Client: The target is a HicA family toxin from a type II toxin-antitoxin system of Candidatus Vogelbacteria: MSKLPALKPKHAIKILTKLGFTEKRQKGSHKIFENSAGTVFVIAVHGNKELRAGITHELRQVSGLSDDEFLKLLKK

The starting binder is a nanobody of 118 residues: QVKLEESGGGLVQAGGSLRLSCAASGRTSRIITMGWFRQTPGKERELVAAIIVRNGITHYADSVKGRFTISRDNAKSTVYLQMNSLKPEDTAVYYCAAQELFKTNLYWGPGTQVTVSS

Backbone model:
């Protein structure tokens, strides 16, 4: 399996928004996103630094997309 | 269009169990998440449980963790809610909901009544 690219906060938020998530609250550096079906996704934002390792894989998991569909979403 | 139909509701004694079913029909290929919400009169619907249908990842409200289990049968486009150790406060109308890919709005079923007597 090819490794997924690391994401910066702006890119991850764009993807979350496309998937129907909205930011519900922020706790310190943690932004907490939810969609209408109750799925929760949390990112820790430290300026413009890339998000922690594993976030991109977790984002794919909550998206429910295939590898190919998710990679296309990332390029947009 | 997606249509959702719940079944399995009814009257049950406290401590008992019920199993709800929700069958999806129509254009179901774009459904990403299915789940259950419940509502009592005068309150907003609250999430009970949800499942991402393609990978089986689940989410539960704190009030039902350890008692309720959501599961799926993708071949039948159906999800189930096994409700164990029922309490009177679980009494509500239970609604099946489905989320399509890239949509914020949910499809809803008509609801099924669950009544737990003490």
């Amino acid at each position: 399996m090819s490794k997924l690219p690391a994401l910066k906060p702006k890119h991850a938020i764009k993807i979350l928004t496309k998937l129907g998530f909205t930011e519900k609250r922020q706790k310190g550096s943690h932004k907490i996103f939810e969609n209408s079906a109750g799925t929760v996704f949390v990112i820790a934002v430290h300026g413009n630094k890339e998000l922690r390792a594993g976030i991109t894989h977790e984002l794919r998991q909550v998206s429910g997309l295939s590898d190919d569909e998710f990679l296309k979403l990332l390029k947009k | 269009q997606v249509k959702l139909e719940e079944s399995g509701g009814g009257l049950v004694q406290a401590g008992g169990s019920l199993r709800l079913s929700c069958a999806a029909s129509g254009r179901t290929s774009r459904i990403i998440t299915m789940g259950w919400f419940r509502q009592t009169p005068g309150k907003e619907r609250e999430l009970v449980a949800a499942i991402i249908v393609r990978n089986g990842i689940t989410h539960y409200a704190d009030s039902v963790k350890g008692r309720f289990t959501i599961s799926r049968d993708n071949a039948k486009s159906t999800v189930y809610l096994q409700m164990n150790s029922l309490k009177p406060e679980d009494t509500a109308v239970y609604y099946c909901a489905a989320q399509e890919l890239f949509k914020t709005n949910l499809y809803w079923g008509p609801g099924t009544q669950v009544t737990v007597s003490s």

What is the site like?

Consultant: It includes the target's stretch from Asn35 to Val40, where a short loop of Ser36 and Ala37 joins two strands. Alongside lie a helix carrying Gln61, Val62 and Ser63, the following loop with Gly64 and Leu65, and the helical residues Leu19 and Leu73. Numbering runs sequentially along each chain, without an antibody scheme. All the structures and binding effects we discuss are computed predictions, not measurements.

Client: What does Thr33→Ser do in the binder's CDR1?

Consultant: Thr33 rests against target Ala37. With serine, the modelled interface deteriorates sharply relative to the starting design, our reference until something improves on it. No reliable binding position emerges. Serine keeps the hydroxyl but lacks the methyl group, which may be needed for packing in this setting.

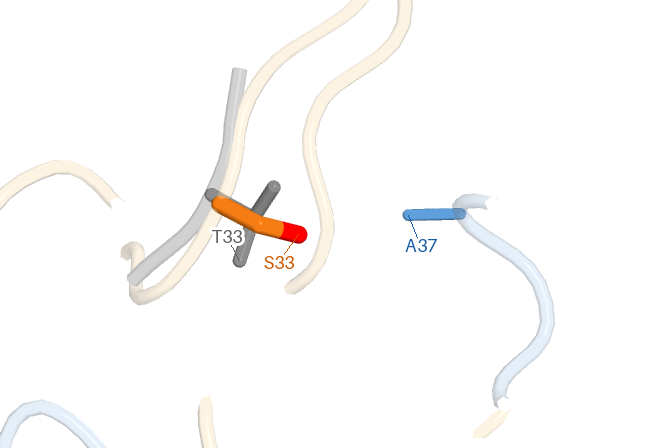
Thr33→Ser is shown beside target Ala37, with the old side chain gray, the new one orange and target residues blue. The close-ups each come from a single predicted structure, whose polar contacts are dashed; the text goes by what most predictions agree on, which may be fewer bonds.

Client: And Ile52→Tyr, in CDR2?

Consultant: Ile52 makes a hydrophobic contact with target Val62. The modelled interface deteriorates greatly, and the binder cannot be placed with confidence. A long aromatic side chain probably does not fit the space that isoleucine fills against the helix.

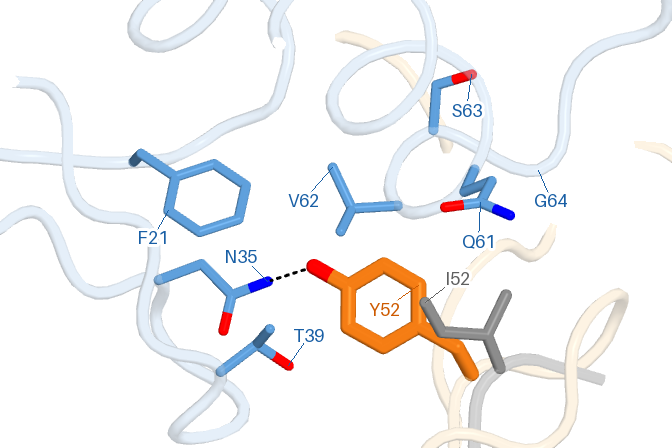
Ile52→Tyr is shown among target residues including Thr39, Gln61 and Val62.

Client: What about Leu106→Tyr in CDR3?

Consultant: Leu106 lies against target Ser36 and Ala37. Here too there is a large deterioration, with no trustworthy pose from which to read contacts. The short target loop may leave too little room for a rigid ring in place of leucine.

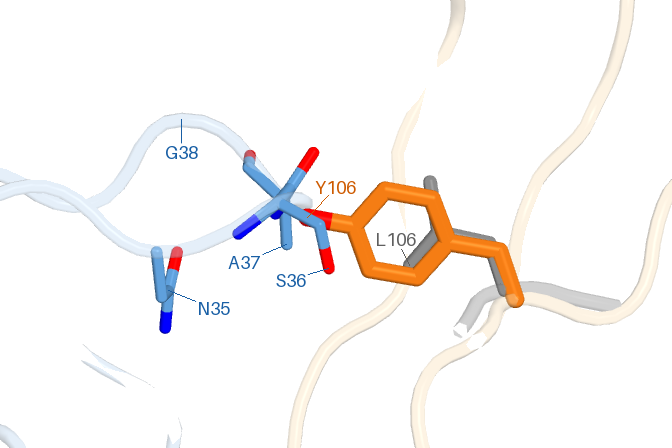
Leu106→Tyr is laid onto the earlier design's pose, beside target Asn35 to Gly38.

Client: How does the design with Asn55→Gly fare?

Consultant: Asn55, in CDR2, hydrogen-bonds to the backbone of target Gln61. The modelled interface deteriorates severely, leaving the binder's placement uncertain. Glycine has no side chain to make that bond and also loosens the backbone, and either effect could contribute.

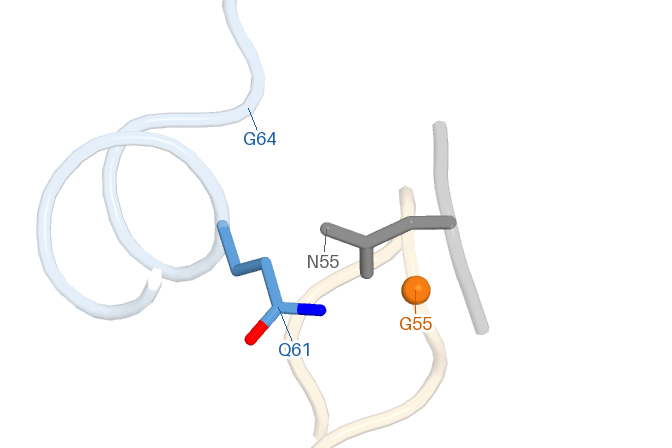
Asn55→Gly is shown with target Gln61 and Gly64.

Client: What happens with Asn105→Glu?

Consultant: Asn105, in CDR3, only grazes target Ser36. The modelled interface is essentially unchanged, so the starting design remains the reference. Glutamate finds no lasting partner on the target, which suggests that its charge stays out in the solvent.

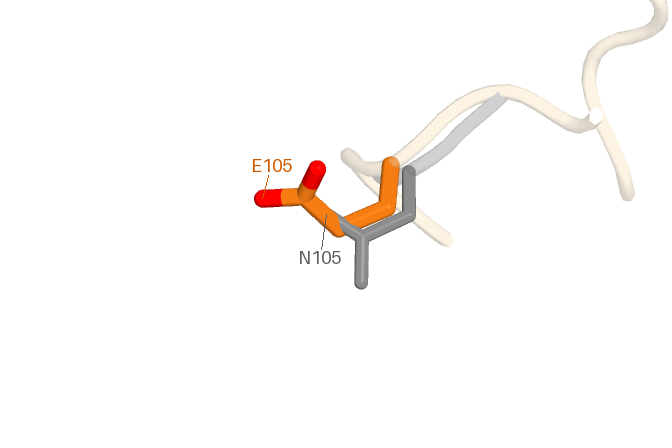
Asn105→Glu is shown with no target residue near enough to be drawn.

Client: And Arg54→His, in CDR2?

Consultant: Arg54 forms a salt bridge with target Glu69. The modelled interface improves, and this design becomes the reference. His54 gives up the salt bridge and sits against target Gly64, where the absence of a side chain can let a flat ring approach the backbone.

Contacts shift elsewhere too. Binder Ile32 now meets target Ser63, binder Thr33 hydrogen-bonds to target Asn35, and binder Ile52 reaches target Thr39. Meanwhile, target Gln61 loses its backbone bond to binder Asn55 and its packing with binder Ile57, and binder Gln99 stops packing against target Ala37. The benefit may therefore come from a resettling of the whole binder as much as from the ring itself.

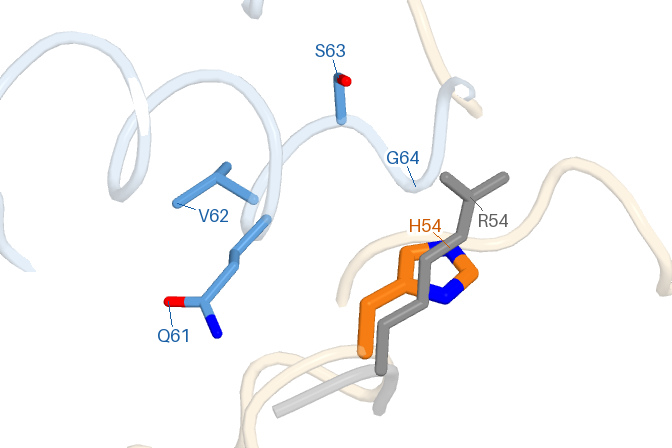
Arg54→His is shown near target Gln61 to Gly64, with the old binder laid onto the new pose.

Client: With His54 in place, what does Thr33→Ser do?

Consultant: Thr33 now hydrogen-bonds to target Asn35 as well as touching Ala37. This time the modelled interface improves, and the reference carries both Ser33 and His54. Serine keeps the bond to target Asn35 and adds one to Thr39. Binder Ala50 also comes against target Gly38 and Thr39, and binder Gln99 gains a hydrogen bond to the backbone of target Ser36.

In the resettled arrangement, losing the methyl group plausibly allows a closer approach. The same substitution is very damaging in the starting design, so its effect depends on the rest of the binder.

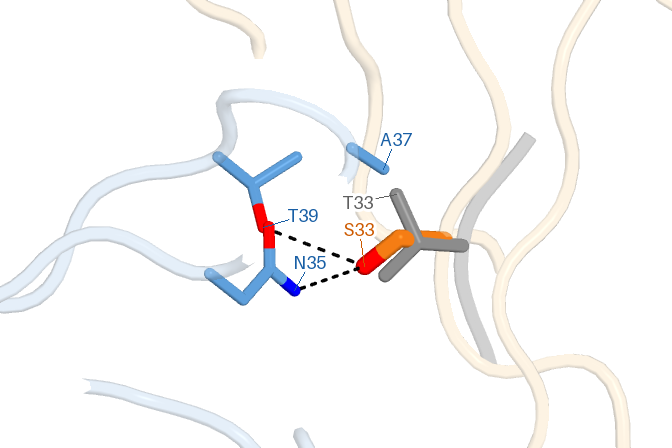
Thr33→Ser is shown with target Asn35, Ala37 and Thr39.

Client: What about its neighbour, with Ile32→Tyr?

Consultant: Ile32 leans on target Ser63. The modelled interface deteriorates heavily, and no dependable binding arrangement is found. Tyrosine may simply be too bulky for the gap between CDR1 and the end of the target helix.

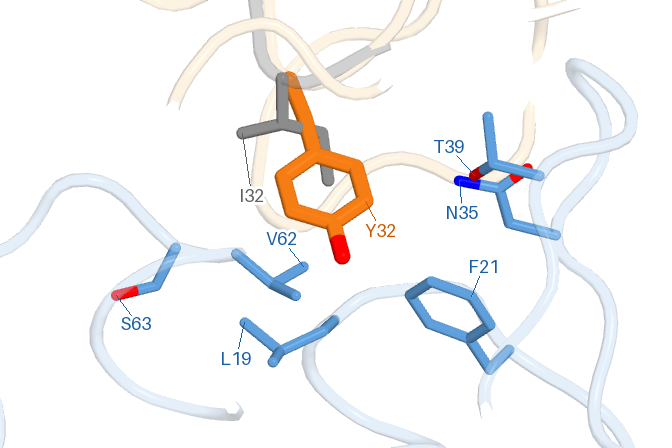
Ile32→Tyr is laid onto the earlier design's pose, near target residues including Leu19, Val62 and Ser63.

Client: How does His54→Ser compare with the reference?

Consultant: His54 covers target Gly64. With serine the modelled interface deteriorates, so histidine stays. Ser54 does form a hydrogen bond to the backbone of target Gln61, but that apparently fails to make up for the broader surface of the ring.

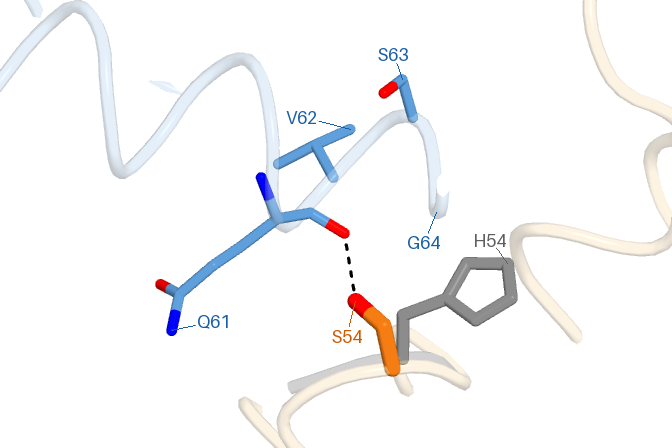
His54→Ser is shown beside target Gln61, Val62, Ser63 and Gly64.

Client: And Asn55→Gly on the present reference?

Consultant: Asn55 now rests against target Gln61, without its original backbone hydrogen bond. The modelled interface deteriorates, though less drastically than with this substitution in the starting design. Gly55 hardly reaches Gln61. In both settings, asparagine seems to offer useful contact, a steadier loop, or both.

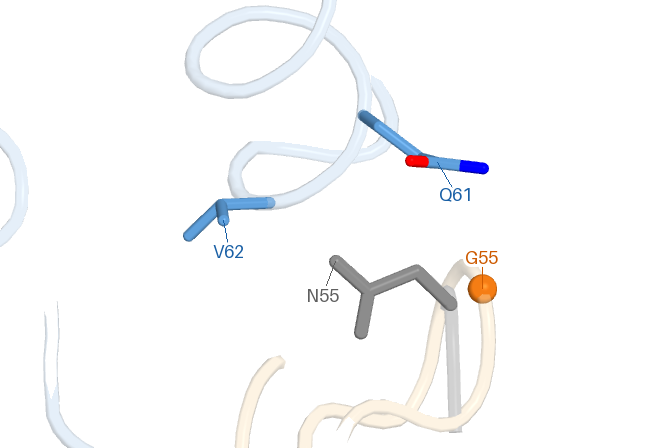
Asn55→Gly is shown with target Gln61 and Val62.

Client: What comes of Gly35→Gln in the binder's CDR1?

Consultant: Binder Gly35 just brushes target Ala37. A large deterioration of the modelled interface follows, with no convincing pose. Glutamine probably intrudes on the space occupied by the tip of the target loop.

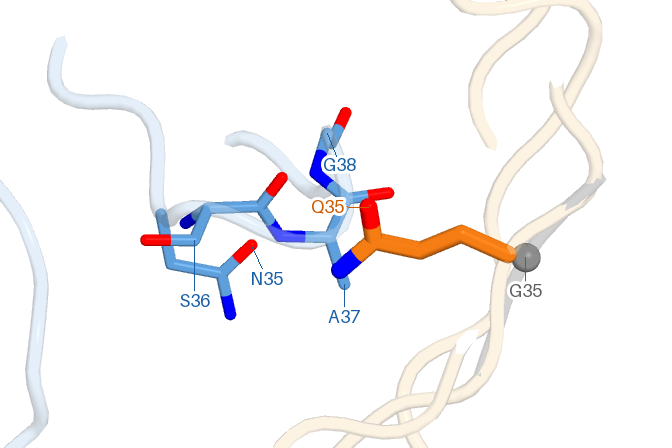
Gly35→Gln is laid onto the earlier design's pose, beside target Asn35 to Gly38.

Client: And Gly35→Ala at the same position?

Consultant: The starting point is again glycine's faint contact with target Ala37. The modelled interface holds about level, and the reference keeps glycine. Ala35 does make fuller contact with Ala37, without evident benefit. Together, the two substitutions suggest room for a methyl group but not for a long side chain.

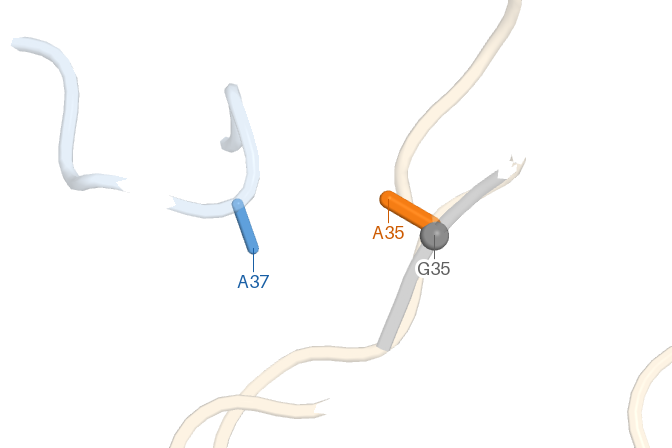
Gly35→Ala is shown next to target Ala37.

Client: What does Gln99→Glu do in CDR3?

Consultant: Gln99 lies against target Asn35 and Ser36, hydrogen-bonding to Asn35 and to the backbone of Ser36 and Ala37. The modelled interface deteriorates sharply, and the pose becomes unreliable. Glutamate has nearly the same shape, but its side chain cannot donate hydrogen bonds as the amide does. It would likely leave polar partners unsatisfied while partly burying a charge.

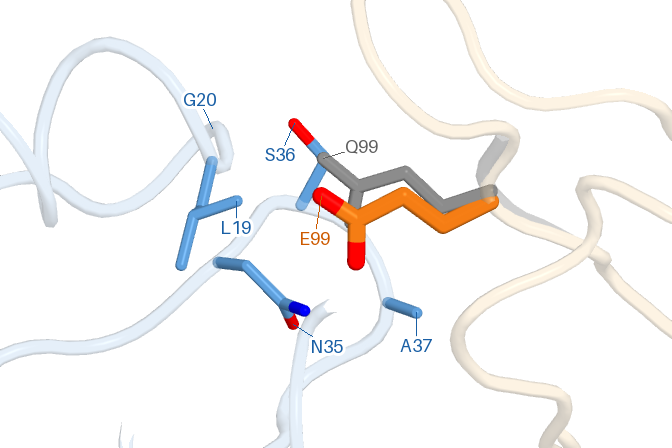
Gln99→Glu is laid onto the earlier design's pose, near target residues including Asn35, Ser36 and Ala37.

Client: How about Ile32→Gln?

Consultant: Ile32 is in contact with target Ser63. With glutamine, the modelled interface deteriorates greatly and the binder has no well-defined placement. Since tyrosine also does badly, this position may need a compact side chain, and glutamine is longer and more flexible than isoleucine.

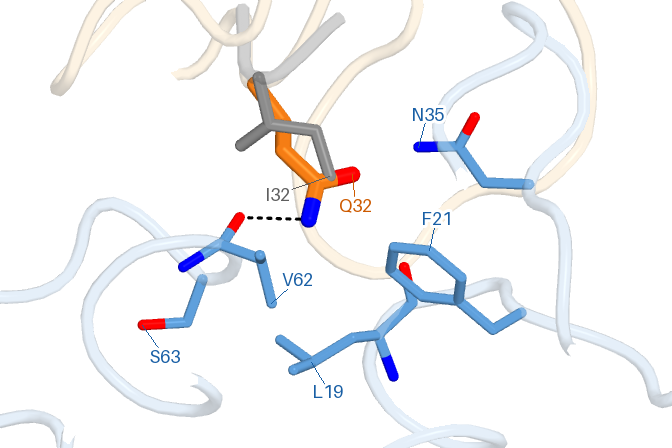
Ile32→Gln is shown with target Leu19, Phe21, Asn35, Val62 and Ser63.

Client: And Ser33→Asp?

Consultant: Ser33 hydrogen-bonds to target Asn35 and Thr39. The modelled interface deteriorates severely, with no pose firm enough to interpret. A hydroxyl can both donate and accept hydrogen bonds, whereas a carboxylate only accepts and is costly to strip of water. That probably suits this close polar contact poorly.

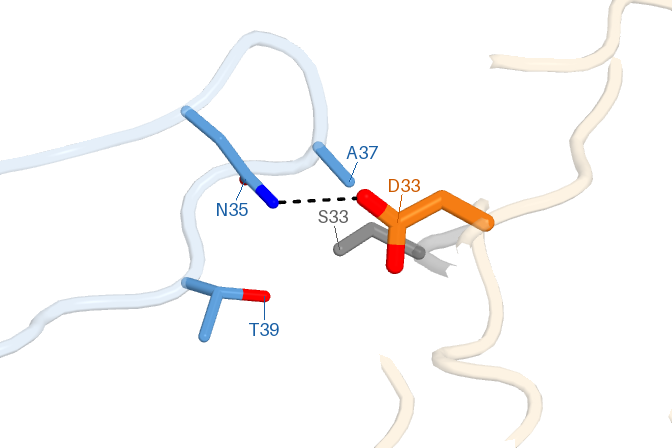
Ser33→Asp is shown with target Asn35, Ala37 and Thr39.

Client: What happens with Ala50→Pro in CDR2?

Consultant: Ala50 sits against target Gly38 and Thr39. The modelled interface improves, and Pro50 joins Ser33 and His54 in the reference. Proline touches the same target residues, so the contacts alone do not explain the gain. Its ring might fill the space more snugly or stiffen the start of CDR2.

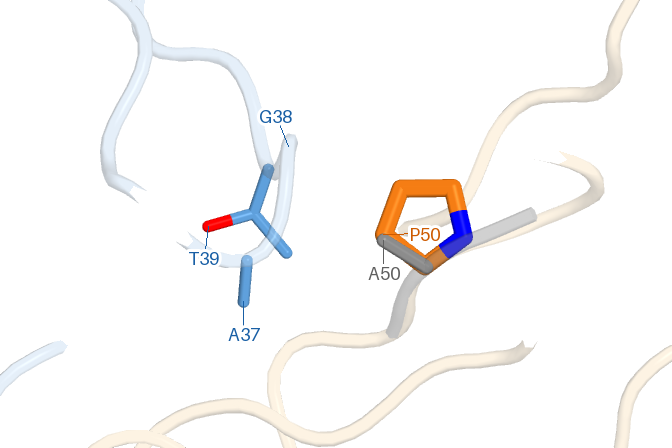
Ala50→Pro is shown beside target Ala37, Gly38 and Thr39.

Client: What about Leu101→Glu in CDR3?

Consultant: Leu101 nestles against target Ser63 and Leu65. The modelled interface deteriorates by a wide margin, and no credible pose remains. The likely cause is that a charged group, which prefers water, replaces a hydrophobic contact between leucines.

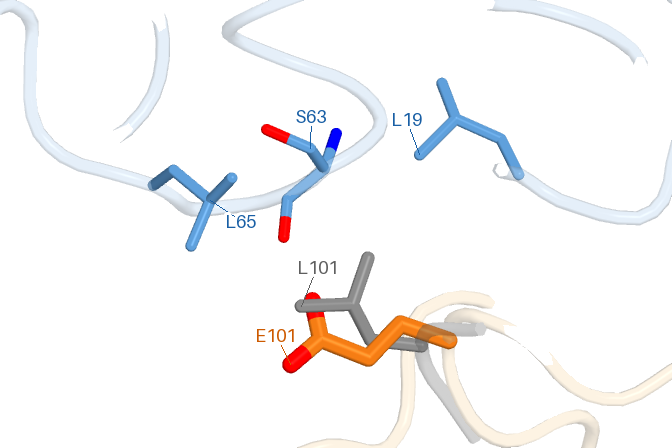
Leu101→Glu is laid onto the earlier design's pose, near target Leu19, Ser63 and Leu65.

Client: How does Gln99→Lys fare?

Consultant: Gln99 touches target Asn35 and hydrogen-bonds to it and to the backbone of Ser36 and Ala37. Lysine makes the modelled interface deteriorate sharply, leaving the binding position unresolved. Its charged tip can donate hydrogen bonds but cannot accept them. With both charges doing badly here, I infer that the neutral amide is what matches this loop.

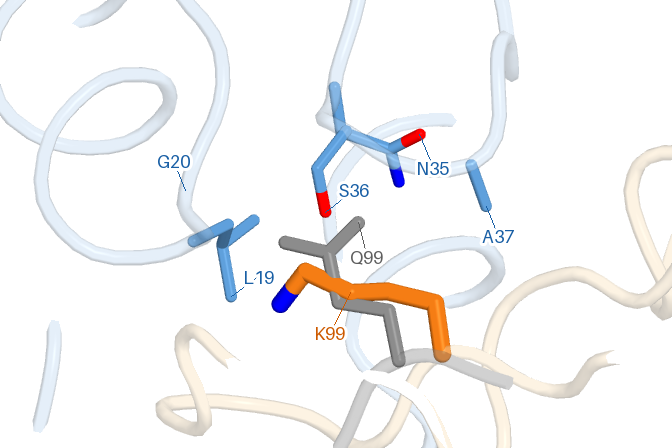
Gln99→Lys is shown with target Leu19, Gly20, Asn35, Ser36 and Ala37.

Client: And Ile32→Thr?

Consultant: Ile32 still leans on target Ser63. The modelled interface is about the same, so the reference retains isoleucine. Thr32 preserves the contact with Ser63. Threonine and isoleucine both branch at the beta carbon, unlike tyrosine and glutamine, so compact shape may matter more here than hydrophobicity.

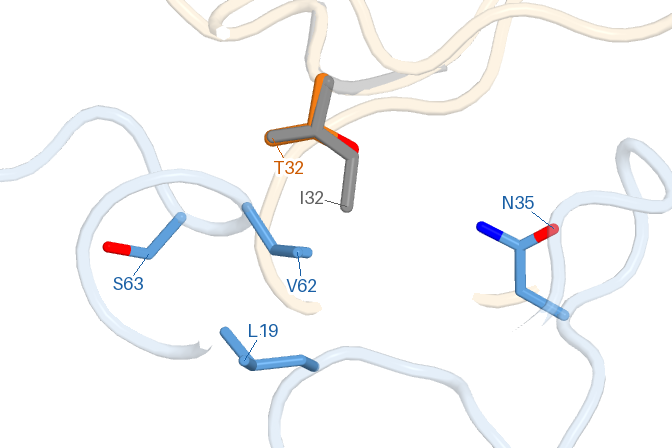
Ile32→Thr is shown with target Leu19, Asn35, Val62 and Ser63.

Client: Which design is best overall?

Consultant: It is the one carrying Thr33→Ser, Ala50→Pro and Arg54→His: QVKLEESGGGLVQAGGSLRLSCAASGRTSRIISMGWFRQTPGKERELVAPIIVHNGITHYADSVKGRFTISRDNAKSTVYLQMNSLKPEDTAVYYCAAQELFKTNLYWGPGTQVTVSS

Its modelled interface is greatly improved over the start, although confidence in that predicted interface is only moderate.

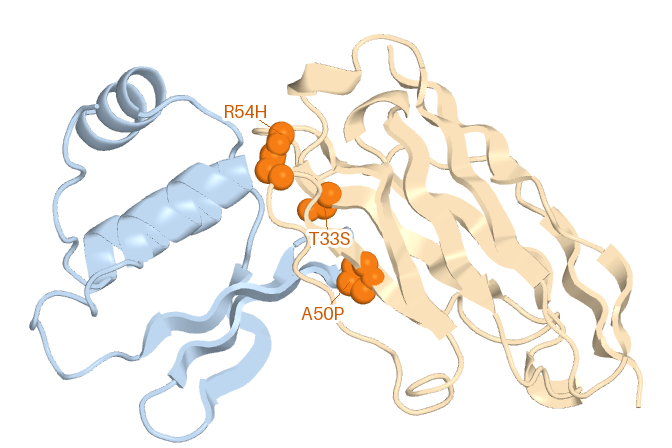
The whole final complex is shown with the target pale blue, the binder pale orange and the side chains that differ from the start as orange spheres.

Client: So what does this target want from a binder?

Consultant: The predictions favor a close, uncharged fit around the target's Asn35 to Val40 stretch. Binder Ser33 and Gln99 supply central hydrogen bonds, with a neutral amide preferred at 99 and serine preferred at 33 only once His54 is present. Around them, the favored binder residues are proline at 50, glycine or alanine at 35, and leucine at 106. Binder Phe37, Leu47, His59 and Thr104 also contact this stretch, and Phe102 meets target Leu73, but no substitution tests those positions.

Along the target's Gln61 to Leu65, the predictions favor a binder with a compact branched residue at 32, isoleucine at 52, asparagine at 55 and a hydrophobic leucine at 101. At 54 they prefer histidine to both arginine with its salt bridge and serine with its hydrogen bond. They disfavor tyrosine at 32, 52 or 106, glutamine at 32 or 35, glycine at 55, acidic residues at 33 or 101, and either charge at 99. Of the charges introduced, only the one at binder position 105, which has no steady contact with the target, is predicted to be tolerated.